# Editing a minibinder against RNA polymerase factor sigma-70

Our target is RNA polymerase factor sigma-70 from Planctomycetia.

Target sequence: MLSNEQQMQFTRLWTEAQPVVSRYVESLVSDSWMARDIVQNTSVALLLKFAEFDPSRPFVPWALGIAKFEILSNRRDVARSRIICDPDLLEQYTAAWADVSPKLEDEALVLRRCVSQLPTNQKELLRLRYVEELTSDMIAERMSRTATSIRTTLHRIRVALRRCIEGRLMAEGATP

Starting binder: DFIDSILYDLLFGDDEEDKEEKFEEKIERKLEKLSGPKKELIKKFMKIVSFSGNRYDYIEFLRIAQKLSEQQK

Modelled complex:
């Protein structure tokens, strides 16, 4: 039986994991009602097994493993993808989700912060390129600059953003 | 969200010029470049998947598809 403290800890971990688990289940299950039921059943199974959860292990990979078993328990209704019919492929797919999804979420979160810190003129260039979807030639004409200058500047901004993301992610990983 | 478009260029942007392409077409083009035994299954799967409709879901799946395609089995 879980203590109140364990129940609160489970709630926090599940709240953070639920979006990833939902996207994973939805990628394999076409019926939205069925997908919601599978996610709910996954949360129940995780809660019942939470006393056995090793806190030194990451929660999301464990949650995705449980979700995989819940999907397989309903496989008649999840004939949408050949991935489910191949056990080795499903295992690899689930492992790829566990590896990729948290890293992508971290990169996206950090990218938003890195963009917010750019000088105003660089943020404006990104807006023209990505919100208005102008080509480098169109931006160059608007700003009375050469297209080569615009492409070079955008390249440098993207390099700076990549370095900012990597630097911030490394700093978080170095936390004592 | 335009942050997602920037994220795409950081992760997958390469020798692509300023071509006029819809985001979904960019994803399909990248999927066509995949090799390996899982390519056609992954492509069919991507067309069926109904995420929340933002570009992040497509980027996430492309990262996953690339990881799967790199595996030998």
């Amino acid at each position: 039986m879980l203590s109140n403290e364990q129940q609160m800890q489970f709630t926090r971990l599940w709240t953070e994991a639920q979006p990833v688990v939902s996207r994973y289940v939805e990628s394999l299950v076409s019926d939205s009602w069925m997908a919601r039921d599978i996610v709910q059943n996954t949360s129940v199974a995780l809660l019942l097994k939470f006393a056995e959860f090793d806190p030194s292990r990451p929660f999301v990979p464990w949650a995705l493993g449980i979700a995989k078993f819940e999907i397989l328990s309903n496989r008649r209704d999840v004939a949408r993808s050949r991935i489910i019919c191949d056990p080795d492929l499903l295992e690899q797919y689930t492992a790829a989700w566990a590896d990729v999804s948290p890293k992508l979420e971290d990169e996206a979160l950090v990218l938003r912060r890195c963009v917010s810190q750019l000088p105003t003129n660089q943020k404006e260039l990104l807006r023209l390129r990505y919100v208005e979807e102008l080509t480098s030639d169109m931006i160059a004409e608007r700003m009375s600059r050469t297209a080569t200058s615009i492409r070079t500047t955008l390249h440098r901004i993207r390099v700076a953003l990549r370095r900012c993301i990597e630097g911030r992610l490394m700093a978080e990983g170095a936390t004592p | 969200d335009f942050i997602d478009s920037i994220l795409y260029d950081l992760l997958f942007g390469d020798d692509e010029e300023d071509k006029e392409e819809k985001f979904e077409e960019k994803i399909e083009r990248k999927l066509e470049k995949l090799s390996g035994p899982k390519k056609e299954l992954i492509k069919k799967f991507m067309k069926i998947v109904s995420f929340s409709g933002n570009r992040y879901d497509y980027i996430e799946f492309l990262r996953i598809a690339q990881k799967l395609s790199e595996q030998q089995k």

Every complex here is a computed model, and every binding outcome is a prediction drawn from such models rather than a measurement.

## Helices 1, 3 and 4

We begin with L10->Y + F45->H + E60->Q. The binder's L10 rests against target L111 and R158, and its F45 against target L28, I83 and Y93. Its E60 forms a salt bridge with target R23, hydrogen-bonds to S101 and touches W97 and L104.

Together, these edits sharply decrease predicted affinity, so the starting design remains our template, the design we build on. The variant has no reliable placement, which leaves us without contacts to explain the loss.

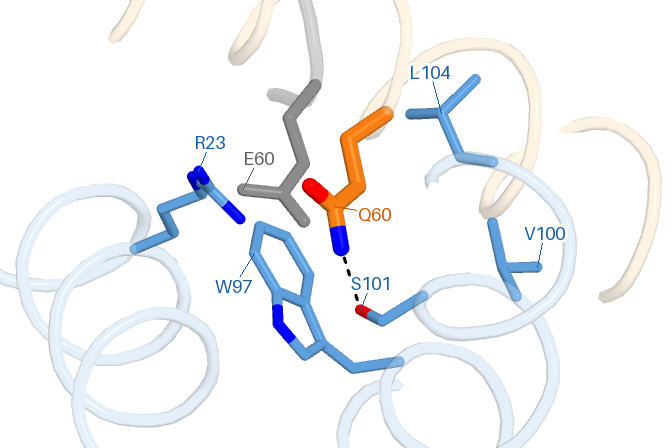
The E60->Q edit near target R23, W97, S101 and L104, with the old side chain gray, the new one orange and target residues blue. In every panel, a dashed line is a polar contact in that particular model; the text counts only contacts that most of the models share.

Now take F2->M + I3->V + L68->M. On binder helix 1, F2 touches target Y130 and V131, while I3 touches target L111, R112 and V115. On helix 4, L68 meets target Q92, Y93 and A96.

In the prediction, this variant looks like a better binder, and it becomes the template. M2 reaches target L126, R127 and V131, V3 keeps L111 and R112, and M68 trades A96 for L89. The binder's loop also engages, with E17 bonding to target R129 and D18 pairing with target R151. Flexible methionines may fit these surfaces more comfortably, but we cannot credit any single edit.

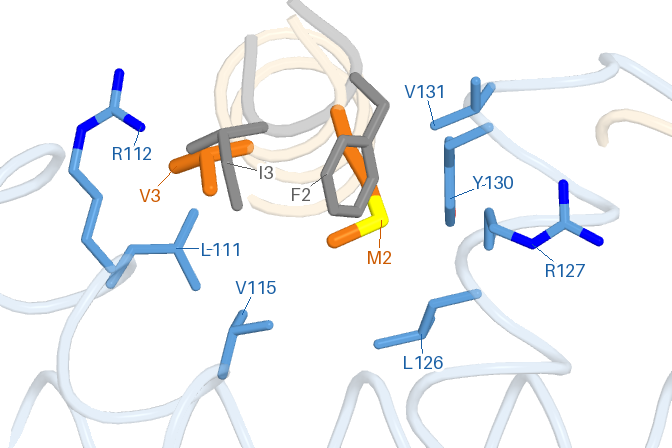
F2->M and I3->V among target L111, R112, L126, R127, Y130 and V131.

Next comes D14->E + I48->V + S69->I, in the binder's loop, helix 3 and helix 4 respectively. None of the old residues holds a steady contact with the target.

Predicted binding drops steeply, and we keep the template. No dependable complex emerges, and the old contacts offer no explanation.

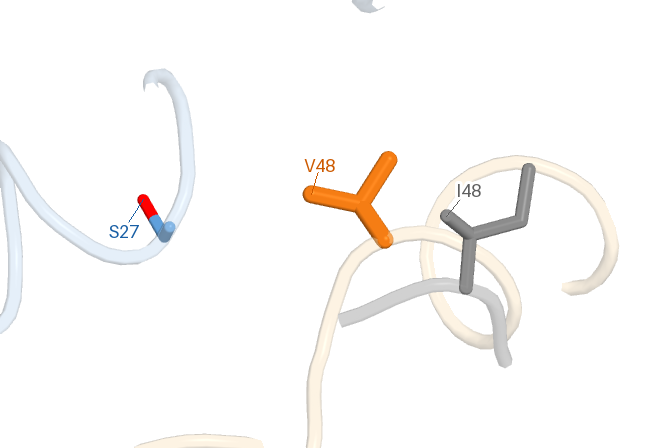
I48->V beside target S27, with the variant laid onto the template's pose.

Consider K44->R + R55->A + E60->L. The binder's K44 has no regular partner, its R55 pairs with target E133, and its E60 bonds to target R23 and S101 while lying against W97 and L104.

This variant shows essentially unchanged predicted binding, so we carry nothing forward. R44 hydrogen-bonds to the backbone of target L28, A55 loses the salt bridge, and L60 retains only W97 and L104. Binder L41 and F45 gain packing, so new contacts may be offsetting the lost charge pairs.

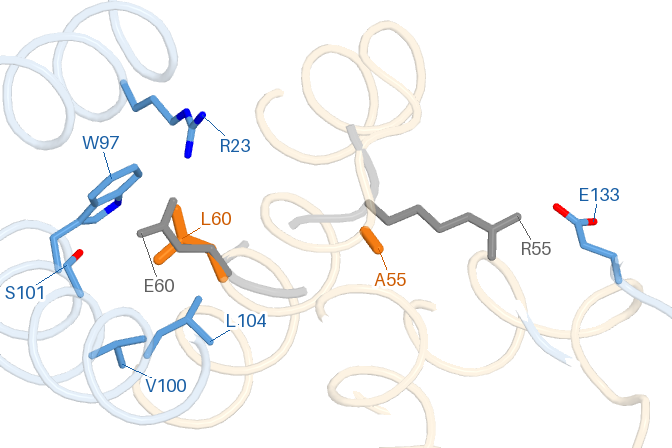
E60->L and R55->A with target R23, W97, L104 and E133.

## Helix 4 around target V100, and the N-terminal helix

What about L10->Y + R63->V + I64->W? Binder L10 touches target L111 and R158, and its backbone bonds to R162. Binder R63 lies across target V100 and pairs with E107, while binder I64 sits among target Y93, A96, W97 and V100.

The change greatly decreases computed affinity, and the template stands. The model cannot place this variant with confidence. Large rings may crowd sites that suit leucine and isoleucine, and valine cannot supply arginine's salt bridge.

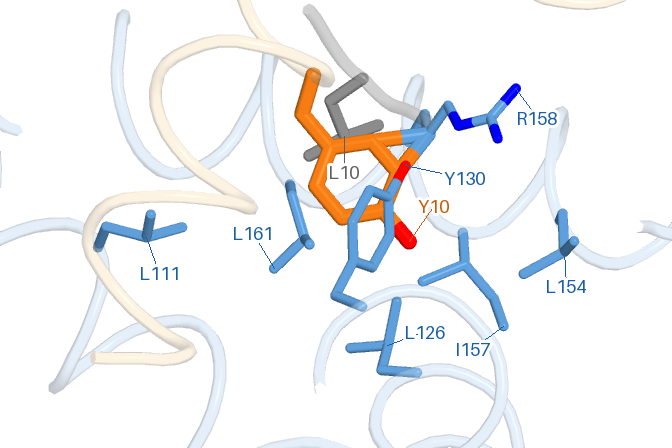
L10->Y amid target L111, Y130, R158 and L161.

We turn to V3->S + E60->I + R63->E. Binder V3 leans on target L111 and R112, while E60 and R63 pair with target R23 and E107 respectively.

This looks like a far worse binder than the template in the model, and we set it aside. S3 loses steady contact. I60 still touches target W97 and L104, and E63 still touches V100, but both salt bridges vanish. Since the variant with L60 holds level, the likelier costs are the lost packing at position 3 and a negative charge near target E107.

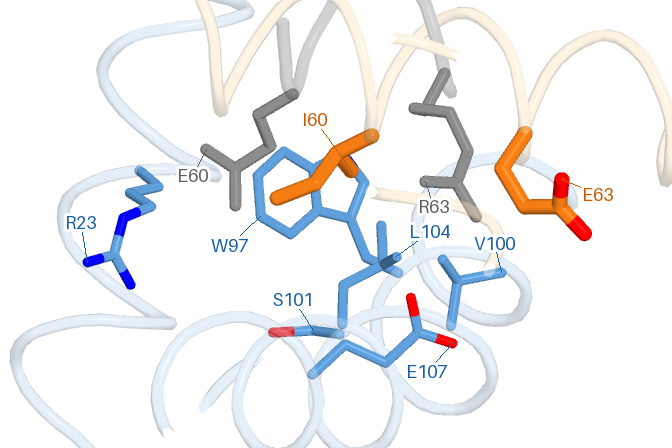
E60->I and R63->E facing target R23, W97, V100, L104 and E107.

Our next variant is I6->W + E16->Q + D18->R. Binder I6 nestles among target L111, L126 and Y130. In the loop, E16 has no lasting contact, while D18 bonds to target S136 and pairs with R151.

Modelled binding falls a long way, so the template stays. With no trustworthy pose, we can only infer that tryptophan is too bulky here, or that arginine is repelled by target R151.

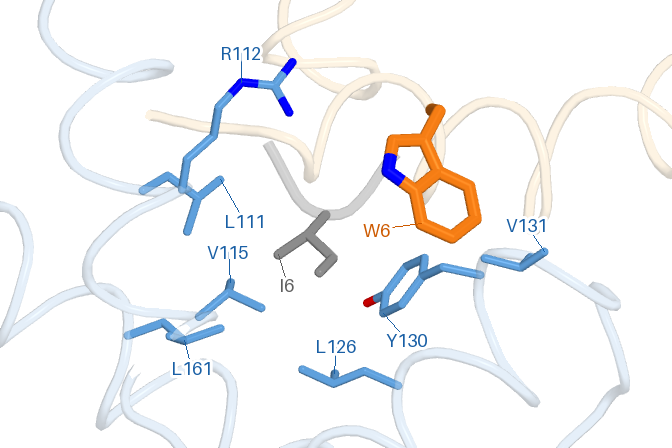
I6->W near target L111, L126 and Y130, with the variant superimposed on the template's pose.

Then we have M2->G + E16->D + I59->N. Binder M2 covers target L126, R127 and V131, E16 has no steady partner, and I59 touches target L104.

The variant shows greatly reduced predicted binding and is dropped. Its position on the target is uncertain. Glycine removes a side chain and asparagine makes another polar, so lost hydrophobic contact is a plausible cause.

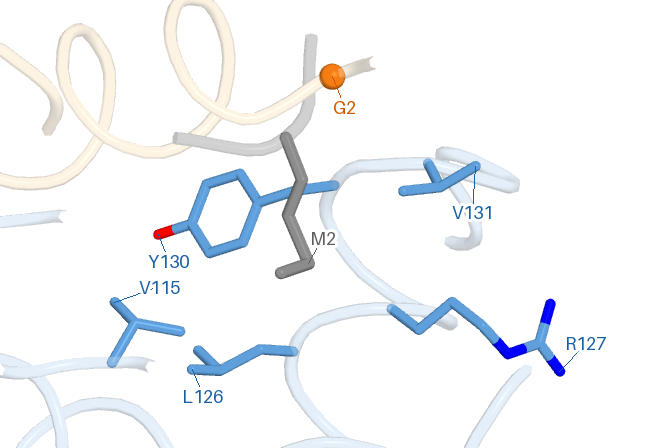
M2->G beside target L126, R127 and V131, with the variant laid onto the template's pose.

## Helix 3 and the patch around target Y130

Here is D9->E + F45->Y + V49->A. Binder D9 touches and hydrogen-bonds to target Y130. On helix 3, F45 meets target L28, I83 and Y93, and V49 just grazes target S27.

These edits leave predicted affinity about where it is, and we retain the template. E9 touches target Y130 and R158 without the hydrogen bond, Y45 keeps I83 and Y93, and A49 makes no consistent contact. Preserving the acid and the aromatic ring probably preserves most of what matters.

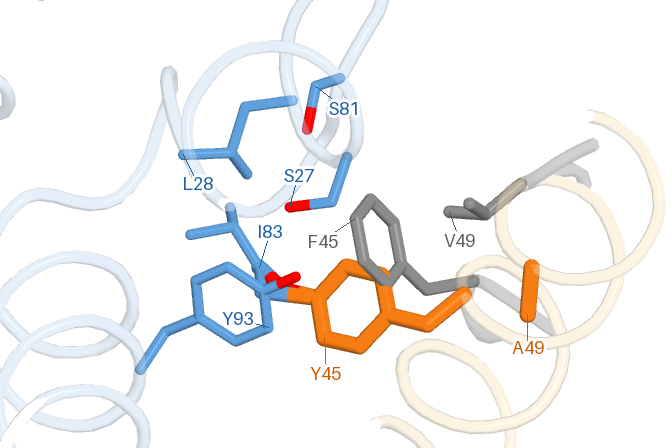
F45->Y and V49->A with target S27, L28, I83 and Y93.

Now consider M2->H + L41->N + Y56->D. Binder M2 occupies the target's L126, R127 and V131 patch, and L41 rests on target R82 and L89. Binder Y56 touches target L104 and hydrogen-bonds to the backbone of E105.

The prediction makes this look like a much poorer binder, so the template is unchanged. No convincing arrangement appears. All three edits put more polar groups at packing sites, which may explain the loss.

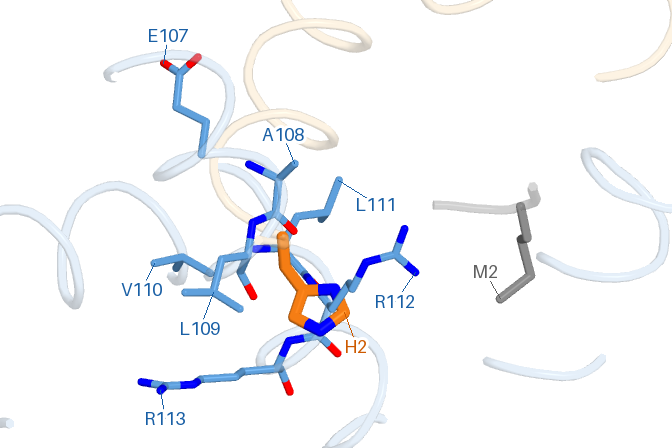
M2->H with target residues E107 through R113, the variant overlaid on the template's pose.

With D1->E + S5->A + L7->M, we are at the binder's N-terminus. D1 forms a salt bridge with target R112, S5 touches target Y130, and L7 meets target L104, A108 and L111.

Predicted binding drops, and we keep the template. A5 and M7 hold the same partners, but E1 loses the salt bridge, and the binder's loop lets go of target R129, S136 and R151. Those polar losses may be responsible: keeping a charge need not keep its geometry.

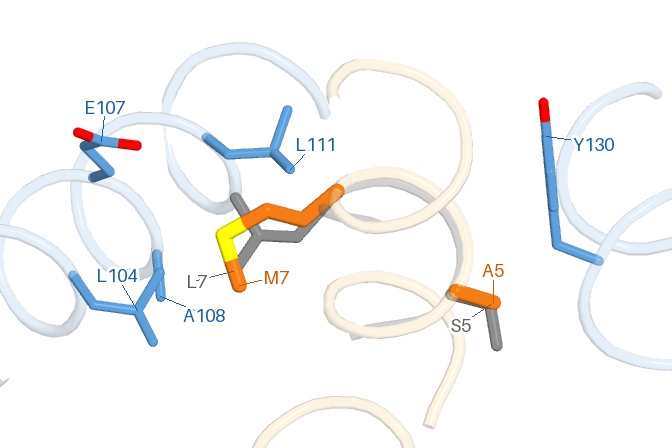
L7->M and S5->A against target L104, A108, L111 and Y130.

Next is L10->M + K38->M + Y56->P. Binder L10 contacts target L111, R158 and R162, K38 lies against target L89, and Y56 engages target L104 and E105.

This variant shows much weaker computed binding and is left behind. We get no secure pose. Proline may disturb helix 4 as well as removing tyrosine's contacts, though the methionines could contribute too.

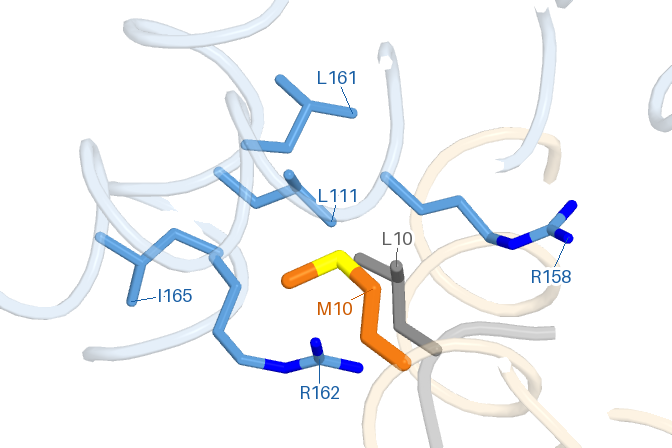
L10->M among target L111, R158, L161, R162 and I165.

## Charged positions on the helices and loop

Take S5->T + R55->N + R63->Q. Binder S5 touches target Y130, R55 pairs with target E133, and R63 spans target V100 and E107.

The edits are predicted to decrease affinity severely, so the template holds. The new contacts cannot be read reliably. Losing both salt bridges may matter, with R63 the stronger suspect because the variant carrying R55->A stays level.

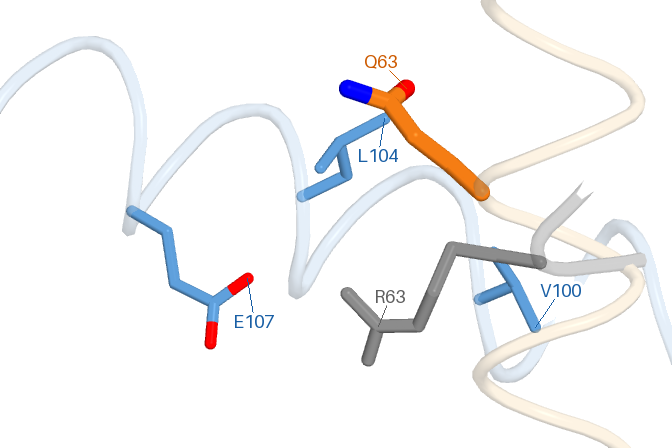
R63->Q near target V100, L104 and E107, with the variant placed onto the template's pose.

Now try S5->Y + E17->Y + R63->F. Binder S5 again starts against target Y130, and R63 against V100 and E107. Binder E17 pairs with target R158 and bonds through its own backbone to target R129.

As modelled, this looks like a far worse binder than the template, and we discard it. Y5 keeps target Y130, and F63 touches V100 and L104 without the salt bridge. Y17 disengages, and binder D18 loses target S136 and R151. Aromatic packing apparently fails to replace these polar links.

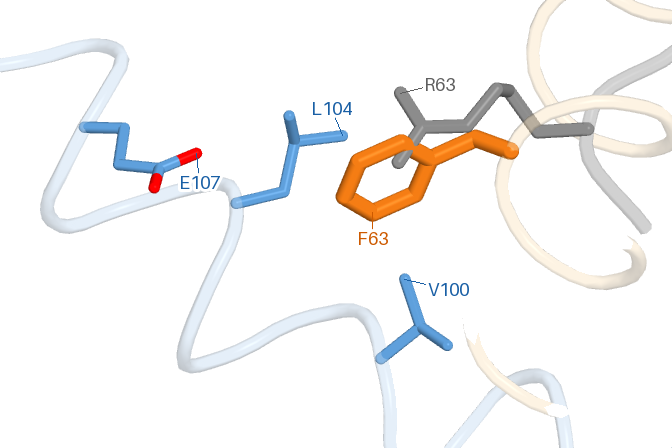
R63->F beside target V100, L104 and E107.

We move to D14->E + I42->M + K44->R. D14 is in the binder's loop, I42 and K44 are on helix 3, and none touches the target consistently.

Predicted binding rises, and this variant becomes the template. E14 remains unengaged, but M42 reaches target Y93 and R44 hydrogen-bonds to target S81. Binder L41 gains target I83 and Y93, and F45 gains W97, although binder D18 loses its partners and L7 leaves target L104. A broader helix 3 contact probably outweighs those losses. K44->R also appears in a level variant, and D14->E in a much worse one, so the credit belongs to the combination.

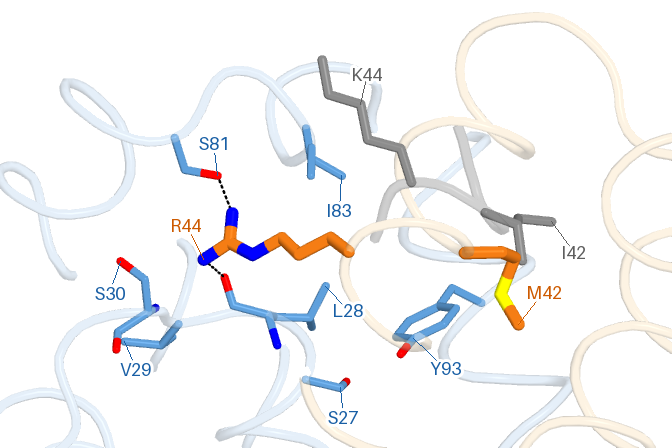
K44->R and I42->M near target L28, S81, I83 and Y93, with the old binder laid onto the new pose.

On this template comes E25->K + I48->V + E60->L. E25, on binder helix 2, has no stable target contact, and I48 touches target S27. E60 engages target R23, W97, S101 and L104.

The variant shows roughly unchanged predicted binding, so we keep the template. K25 finds no partner, V48 only brushes target E26 and S27, and L60 retains W97 and L104. Binder D57 now pairs with target R23, which may compensate for the missing glutamate.

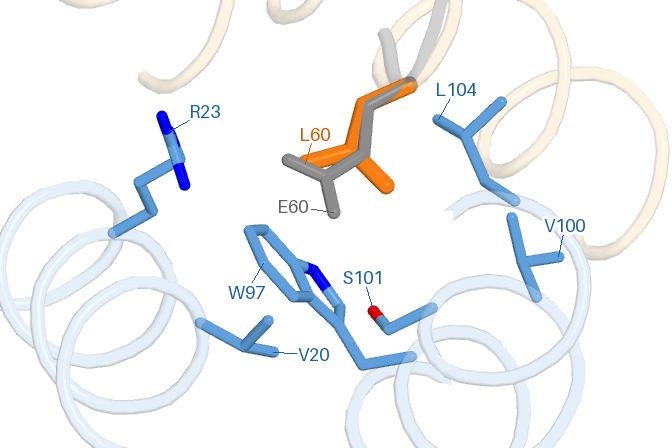
E60->L among target R23, W97, S101 and L104.

## The whole interface

Our best design carries F2->M + I3->V + D14->E + I42->M + K44->R + L68->M. It is predicted to bind far better than the start, with a confidently modelled interface.

Final binder: DMVDSILYDLLFGEDEEDKEEKFEEKIERKLEKLSGPKKELMKRFMKIVSFSGNRYDYIEFLRIAQKMSEQQK

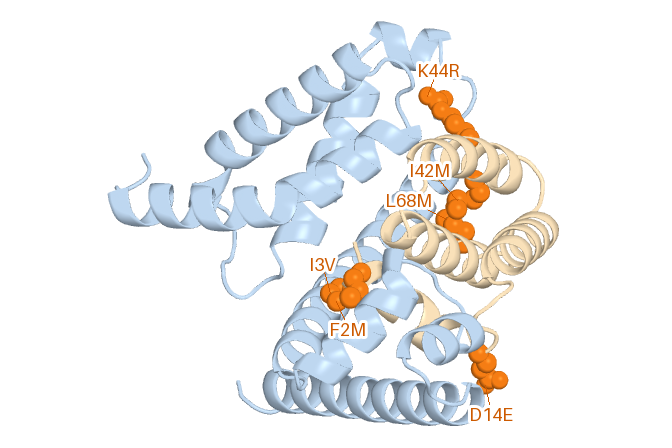
The final complex, with the target pale blue, the binder pale orange and side chains that differ from the start as orange spheres.

So what does this target want? On binder helix 1, the predictions favor moderately sized hydrophobic side chains at positions 2, 3, 6, 7 and 10, covering the surface around target L111, L126 and Y130. Binder D1 and D9 flank them, pairing with target R112 and R158.

On helix 3, they favor L41, M42 and an aromatic residue at 45 around target Y93, with R44 reaching target S81. On helix 4, they favor Y56, I59, I64 and M68 along the target helix from Q92 to E105, and positive side chains at 63 and 67 opposite target E107 and D99. Binder position 60 accepts glutamate or leucine in the combinations tried.

The predictions argue against large rings at binder positions 6, 10 and 64, against glycine or small polar residues at the hydrophobic sites, and against proline at 56. Every variant that replaces R63 also fares far worse. Because the edits always come in groups, each of these preferences remains an inference.